Q: The target is a peptidase S24/S26A/S26B/S26C domain-containing protein from Mycoplasmatota.

Target sequence: MIQNTILNQLNEKGFVVSKIRGVSMWPFFNQKNTQVYIKSALNYNKNDCILFLRDDGSLIMHRILYLKKDFFLVCGDNQSQLEKVYCSQIKGKMTEYYINGHTRRPIGIKYHVYVRWIRITRPIRVIRDLLKHIIKKIINKK

Starting minibinder: QDIIIFRNPVLEDPDGRRYRMRSVRMEGPRATLYPLRGRPYRVPFYLDDEDYYVFETPAGDLRVPKSAERR

The predicted pose of the binder on its target:
């Protein structure tokens, strides 16, 4: 098993505070200095930011967009691709975060408006990602 | 409920300087540092990739190994 401090802490204590790197949850994370408080939970719902283990062993945080009978469809806030995630892959969900000197919870009207916005704009990101793919194919044809 | 306490820990800054505390209490995304002298203060923290708790203080980052947890 590959070492993972986040996973070990979650297994031992049921919670962890970590910095999540990368751009997949932009603009929700202020990208460089957001601490995320992650807790194991019994239930996961639409719009939760969940931490899950991919088949390749990587530990990823994305948002649940759709609940299905036996799995969740998740996507990063800056991404377009829906990913199937089974409950057994989920290690926890974000319940608090610290950004720019403030502790916040993923609740309330401003948060709900944000989540609605990223859901509505996902088709735009689908188009963006299709264009990137086409450009990459053109370059690789050299 | 989700509380981690370090009793009499020694925190280290990036320069290797050591700072003794009476206690460090971690709750939620914030920690309260209880210095030997002066008033307690609250700072954000996180667990890094090397199993250190890193505390982001106004004077700079301080860290303690996770293995230094009380017990």
């Amino acid at each position: 098993m590959i070492q993972n401090t986040i996973l070990n802490q979650l297994n031992e204590k049921g919670f962890v505070v970590s910095k999540i790197r990368g751009v997949s949850m932009w603009p929700f994370f202020n990208q460089k200095n957001t601490q995320v408080y992650i807790k194991s939970a019994l239930n996961y719902n639409k719009n939760d930011c969940i931490l899950f283990l991919r088949d390749d062993g990587s530990l990823i945080m994305h948002r649940i967009l759709y609940l299905k009978k036996d799995f969740f469809l998740v996507c990063g806030d800056n991404q377009s691709q829906l990913e199937k995630v089974y409950c057994s892959q989920i290690k926890g969900k974000m319940t608090e975060y610290y950004i720019n000197g403030h502790t916040r919870r993923p609740i309330g009207i401003k948060y709900h408006v944000y989540v609605r916005w990223i859901r509505i704009t996902r088709p735009i990101r689908v188009i963006r990602d299709l264009l990137k793919h086409i450009i990459k194919k053109i370059i690789n044809k050299k | 409920q989700d509380i981690i306490i370090f009793r009499n820990p020694v925190l280290e800054d990036p320069d290797g300087r050591r700072y003794r505390m009476r206690s460090v209490r971690m709750e939620g995304p914030r920690a309260t540092l209880y210095p030997l002298r002066g008033r307690p203060y609250r700072v954000p923290f996180y667990l890094d990739d090397e199993d250190y708790y890193v505390f982001e203080t106004p004077a700079g980052d301080l860290r303690v190994p996770k293995s230094a947890e009380r017990r």

A: All structures and binding outcomes here are computed, not measured.

Q: What does G28V+D51V do? The binder's loop residue Gly28 grazes target Val17 and Tyr37, and its strand residue Asp51 rests against target Thr5.

A: By the model, this variant is much less likely to bind, so the starting design remains the template. No reliable binding pose emerges. Valine may crowd the loop or strain a backbone that suits glycine, but the two substitutions cannot be separated.

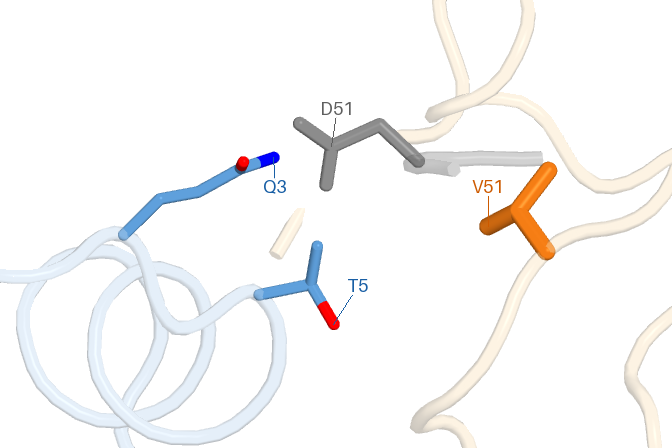
D51V near target Gln3 and Thr5, overlaid on the template's pose, with the old side chain gray, the new one orange and target residues blue. The close-ups each come from a single predicted structure, whose polar contacts are dashed; a bond that most other predictions lack is treated as absent in the text.

Q: And F45A? Binder Phe45 lies on a strand, against target Val17.

A: The model rates it less likely to bind. Ala45 only brushes target Val17 and Gln35. Binder Met26 and Pro29 gain contacts, but Asp48 and Asp51 lose theirs with target Thr5. A methyl group probably covers too little of this hydrophobic patch.

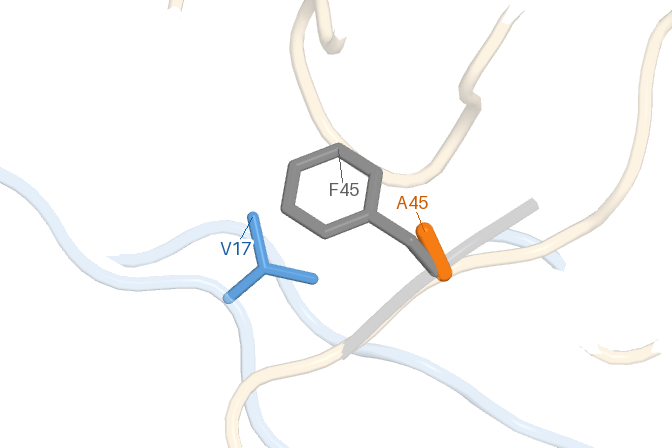
F45A beside target Val17.

Q: What about I4L+E56F? On the binder's strands, Ile4 touches target Lys13 and Phe15, while Glu56 forms a salt bridge with target Lys19 and a hydrogen bond with Gln35.

A: Predicted binding becomes far less likely, and the model cannot place the binder with confidence. Phenylalanine can make neither of glutamate's polar bonds, and leucine branches differently from isoleucine; either could matter.

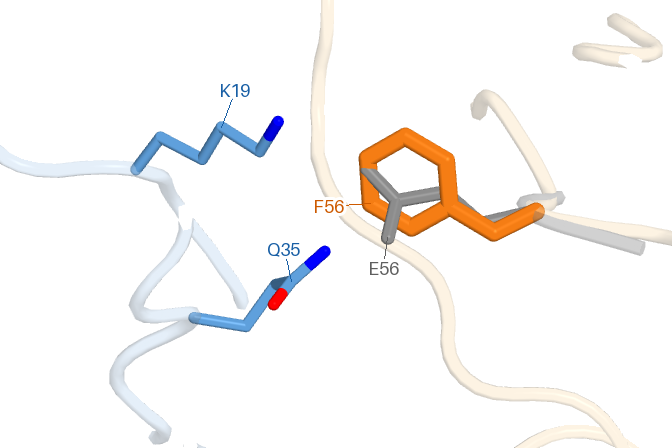
E56F with target Lys19 and Gln35, overlaid on the template's pose.

Q: How does F45W+D49E fare? Binder Phe45 contacts target Val17, and Asp49, in a binder loop, hardly reaches target Thr5.

A: This variant is more likely to bind, by the model, and becomes the template. Trp45 touches target Phe15 as well as Val17, and Glu49 forms a salt bridge with target Arg21. Both the broader ring and the new charge pair are plausible contributors.

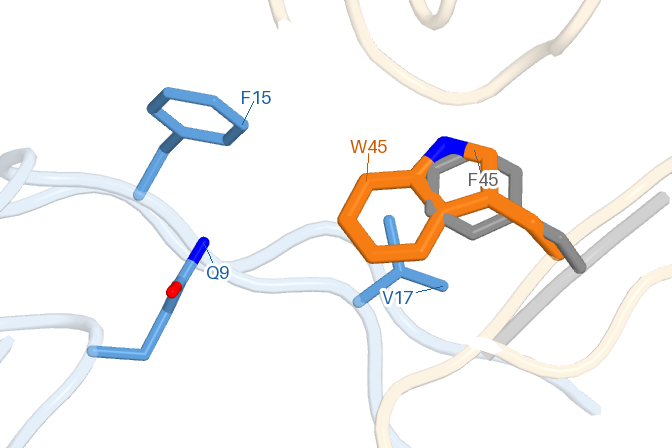
F45W among target Gln9, Phe15 and Val17.

Q: What happens with D2G? Near the binder's N-terminus, Asp2 touches target Phe15, hydrogen-bonds to Tyr37 and pairs with Lys39.

A: The predicted likelihood of binding is about the same, and the template stays. Gly2 bonds to target Tyr37 through its backbone, and binder Val-free Pro29 picks up target Tyr98. The salt bridge to Lys39 appears dispensable.

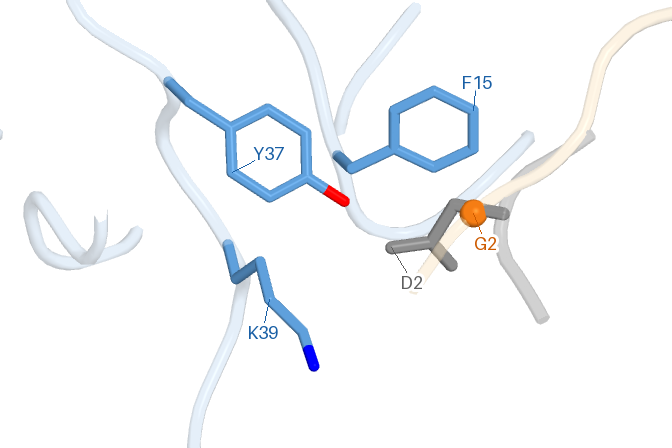
D2G near target Phe15, Tyr37 and Lys39.

Q: And W45E, where the binder's tryptophan covers target Phe15 and Val17?

A: The model finds binding much less likely and offers no dependable pose. Glutamate probably fails because it removes the ring and puts a charge against nonpolar side chains. Together with the alanine result, this suggests that the site wants hydrophobic bulk.

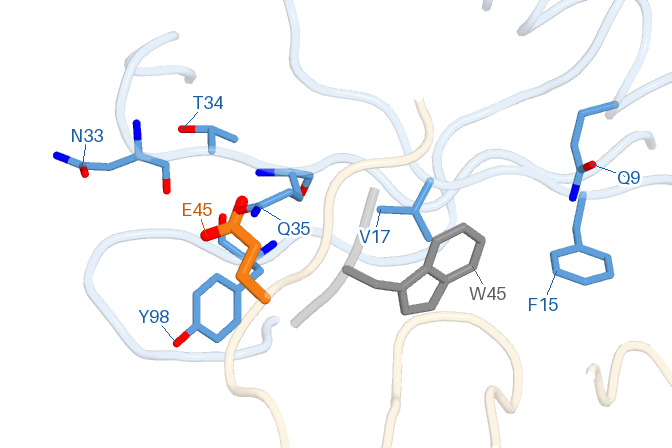
W45E overlaid on the template's pose, with target residues including Phe15, Val17, Gln35 and Tyr98.

Q: What about D2S+G28E? Binder Asp2 contacts target Phe15, Tyr37 and Lys39, and binder Gly28 skims target Val17 and Tyr37.

A: This pair is far less likely to bind, by the model, and its placement is uncertain. Since Asp2 can give way to glycine harmlessly, suspicion falls on Glu28, which may not fit so close to the target. Neither substitution is tested alone, however.

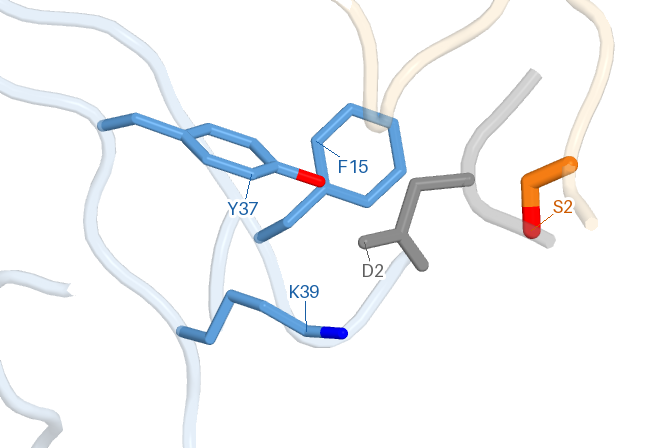
D2S near target Phe15, Tyr37 and Lys39, overlaid on the template's pose.

Q: How about L47Y+K66S? The binder's strand residue Leu47 lies against target Thr5, Gln9 and Val16 and bonds backbone to backbone with Val17. Its loop residue Lys66 hydrogen-bonds to target Gln9 and pairs with Glu12.

A: Binding is less likely in the model. Tyr47 keeps leucine's contacts and adds target Ile6, but Ser66 makes no lasting contact. Binder Tyr46 also loses target Gln35, and binder Asp51 loses target Thr5. The missing lysine bonds could explain the decline, as could the bulkier ring shifting the strand.

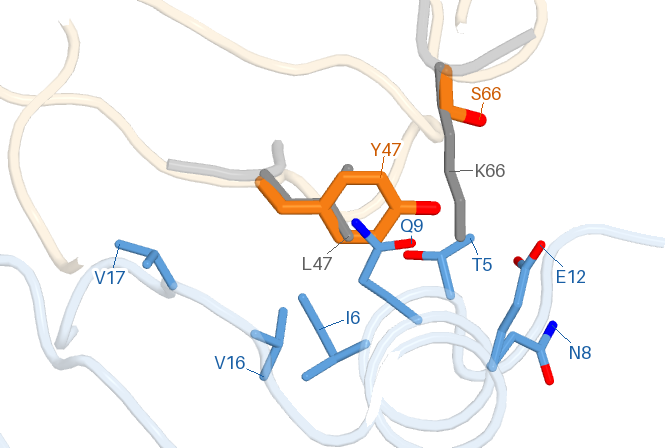
L47Y+K66S with target residues including Thr5, Ile6, Gln9, Glu12, Val16 and Val17.

Q: What does I3V+P29V do? Both are in binder loops: Ile3 grazes target Phe15, and Pro29 sits against target Tyr37 and Glu96.

A: The model makes this variant more likely to bind, so it is the new template. Val3 still only grazes target Phe15. Val29 keeps proline's contacts, adds target Tyr97, Tyr98 and Thr103, and forms a backbone hydrogen bond with Glu96. Valine has the backbone NH that proline lacks, and the new contacts point to position 29, though the pairing leaves that unproven.

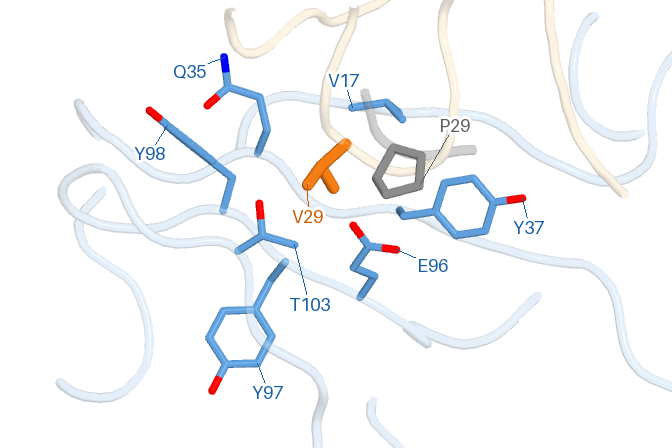
P29V among target residues including Tyr37, Glu96, Tyr97, Tyr98 and Thr103.

Q: What does D2G do on this template? Binder Asp2 again contacts target Phe15, Tyr37 and Lys39.

A: Here the variant is more likely to bind, by the model, and D2G is carried forward. Gly2 makes its backbone bond to target Tyr37, and now binder Gln1 settles against Tyr37 and hydrogen-bonds to target Glu96. Glycine's flexibility may let the terminus reach the patch that binder Val29 occupies. The same substitution is neutral on the earlier template, so context matters.

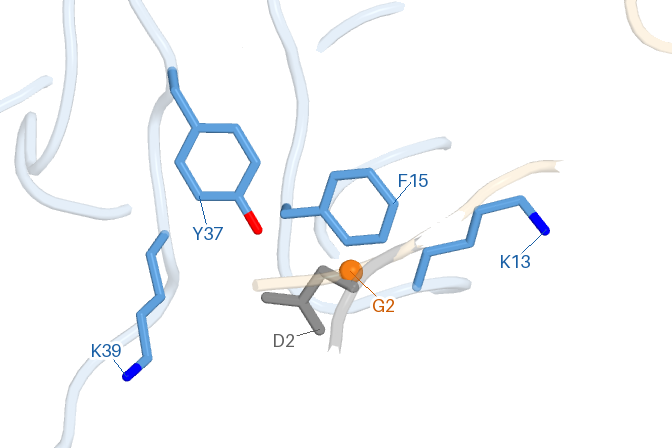
D2G with target Lys13, Phe15, Tyr37 and Lys39.

Q: And D48N? The binder's strand residue Asp48 has a backbone hydrogen bond with target Thr5.

A: The model sees it as about equally likely to bind, leaving the template unchanged. Asn48 only brushes target Thr5, so neither that bond nor the negative charge seems essential.

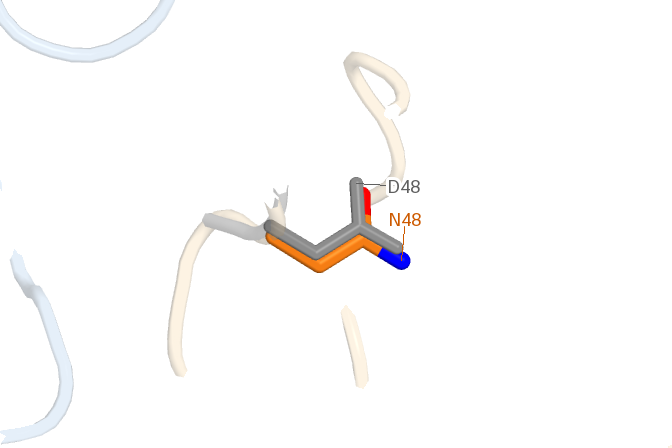
Close-up of D48N, with no target residue near enough to be drawn.

Q: What about D51E+K66F? Binder Asp51 touches target Thr5, and binder Lys66 bonds to target Gln9 and Glu12.

A: This one is predicted to be less likely to bind. Glu51 still touches target Thr5, while Phe66 and binder Tyr53 lie against target Gln9. That packing probably does not repay the loss of lysine's hydrogen bond and salt bridge, although Glu51 may share the blame.

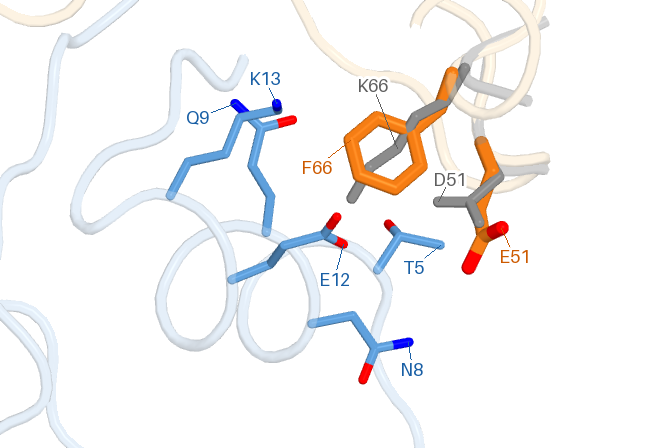
D51E+K66F near target Thr5, Asn8, Gln9, Glu12 and Lys13.

Q: How does E56Q fare? Binder Glu56 pairs with target Lys19 and hydrogen-bonds to Gln35.

A: Its modelled chance of binding barely moves, and the template keeps glutamate. Gln56 gives up the salt bridge but holds the bond to target Gln35. A polar side chain of this length seems sufficient, charged or not.

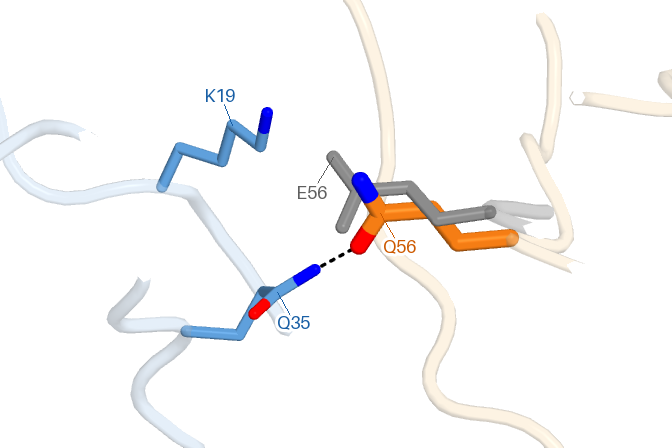
E56Q beside target Lys19 and Gln35.

Q: And G2Y+P44W? Binder Gly2 bonds through its backbone to target Tyr37, and Pro44, on a binder strand, touches target Tyr98.

A: By the model, binding is much less likely. Tyr2 lies against target Phe15 without the Tyr37 bond, and Trp44 still touches target Tyr98. Binder Gln1 loses its bond to target Glu96, binder Val29 loses target Tyr97, and binder Arg30 loses its bond to the backbone of target Gly101. Either large ring could be displacing this part of the interface.

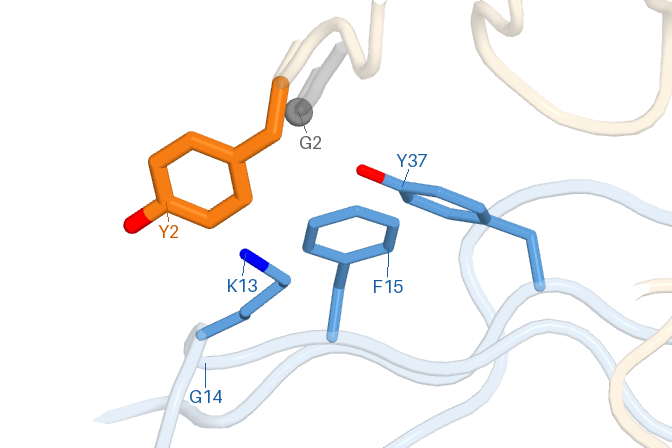
G2Y near target Lys13, Gly14, Phe15 and Tyr37.

Q: What happens with V29L+E49D? Binder Val29 contacts target Tyr37, Glu96, Tyr97, Tyr98 and Thr103, with a backbone bond to Glu96. Binder Glu49 pairs with target Arg21.

A: The variant is less likely to bind, according to the model. Asp49 retains the salt bridge. Leu29 reaches target Val17, Gln35 and Val36, but loses Thr103 and the Glu96 bond. Binder Arg30 loses its bonds to target Gly101 and Thr103, and binder Gln1 comes off target Tyr37. The longer leucine may shift the loop, trading hydrogen bonds for packing.

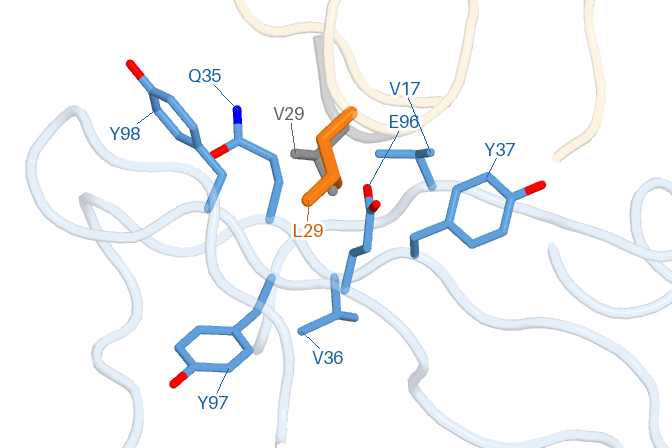
V29L among target Val17, Gln35, Val36, Tyr37, Glu96, Tyr97 and Tyr98.

Q: What about E56Q+K66F? Binder Glu56 bonds to target Lys19 and Gln35, and binder Lys66 to target Gln9 and Glu12.

A: The model judges the combination less likely to bind. Gln56 keeps the bond to target Gln35, while Phe66 rests against target Glu12 and Lys13 without lysine's polar bonds. Because E56Q alone is neutral, K66F is the probable cause.

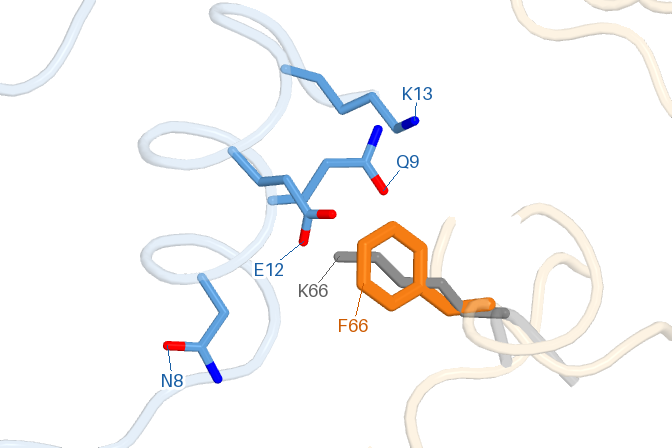
K66F with target Asn8, Gln9, Glu12 and Lys13.

Q: And E49D alone, at the binder's salt bridge with target Arg21?

A: It is about as likely to bind as the template, by the model, and is not adopted. Asp49 keeps the bridge and also touches target Ile2. Either acid apparently serves, which implicates leucine in the V29L+E49D decline and hints that tryptophan drives the F45W+D49E gain.

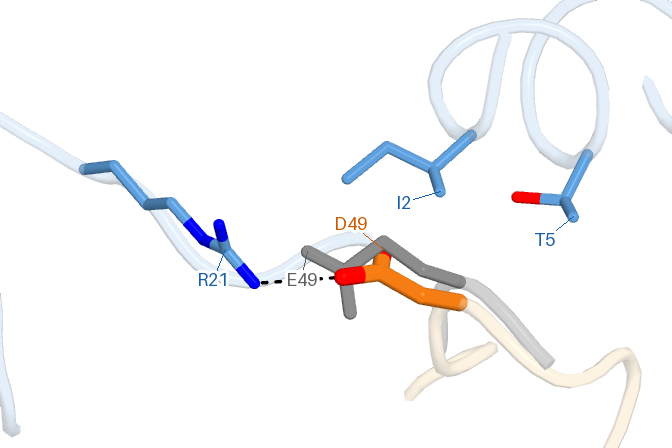
E49D near target Ile2, Thr5 and Arg21.

Q: What does Y46V do? The binder's strand residue Tyr46 spans target Val17, Ser18, Lys19 and Gln35.

A: Binding becomes less likely in the prediction. Val46 keeps the other contacts but loses target Val17. Binder Ile4 also loses target Lys13, and binder Asp48 its bond to target Thr5. Valine is probably too small to cover this stretch of the target's strand.

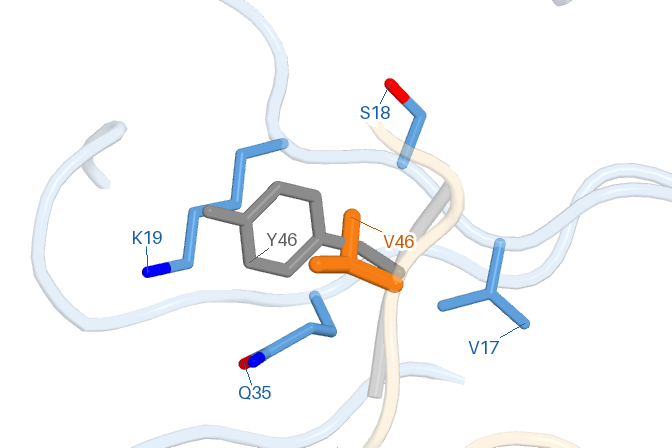
Y46V against target Val17, Ser18, Lys19 and Gln35.

Q: Which design comes out best overall?

A: The template carrying D2G+I3V+P29V+F45W+D49E. By the model, it is much more likely to bind than the starting design, and its interface is predicted with confidence.

Final sequence: QGVIIFRNPVLEDPDGRRYRMRSVRMEGVRATLYPLRGRPYRVPWYLDEEDYYVFETPAGDLRVPKSAERR

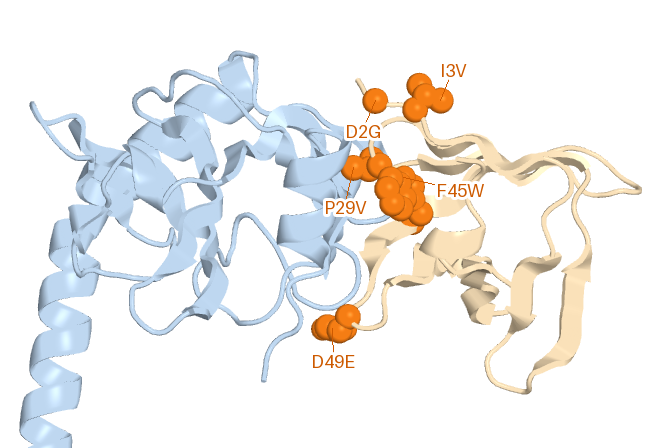
The whole final complex, with the target pale blue, the binder pale orange and side chains that differ from the start as orange spheres.

Q: What does this target want from a binder?

A: The predictions favor a binder strand that bonds backbone to backbone with target Val17, as Leu47 does, preceded by large aromatics, Trp45 and Tyr46. They favor a compact valine at binder position 29 against target Tyr37 and Glu96 through Tyr98, with binder Arg30 bonded to target Gly101 and Thr103. Alongside that valine, binder Gly2 appears to help Gln1 reach target Glu96.

Among the binder's polar residues, Lys66 looks worth keeping for target Gln9 and Glu12. Position 49 accepts either acid opposite target Arg21, position 56 takes glutamate or glutamine opposite target Gln35, and position 48 tolerates asparagine.

The predictions disfavor a small or acidic residue at binder position 45 and a small one at 46. On the weaker evidence of paired substitutions, they also discourage replacing binder Gly28 or Lys66, lengthening Val29, or placing large rings at positions 2, 44 and 56.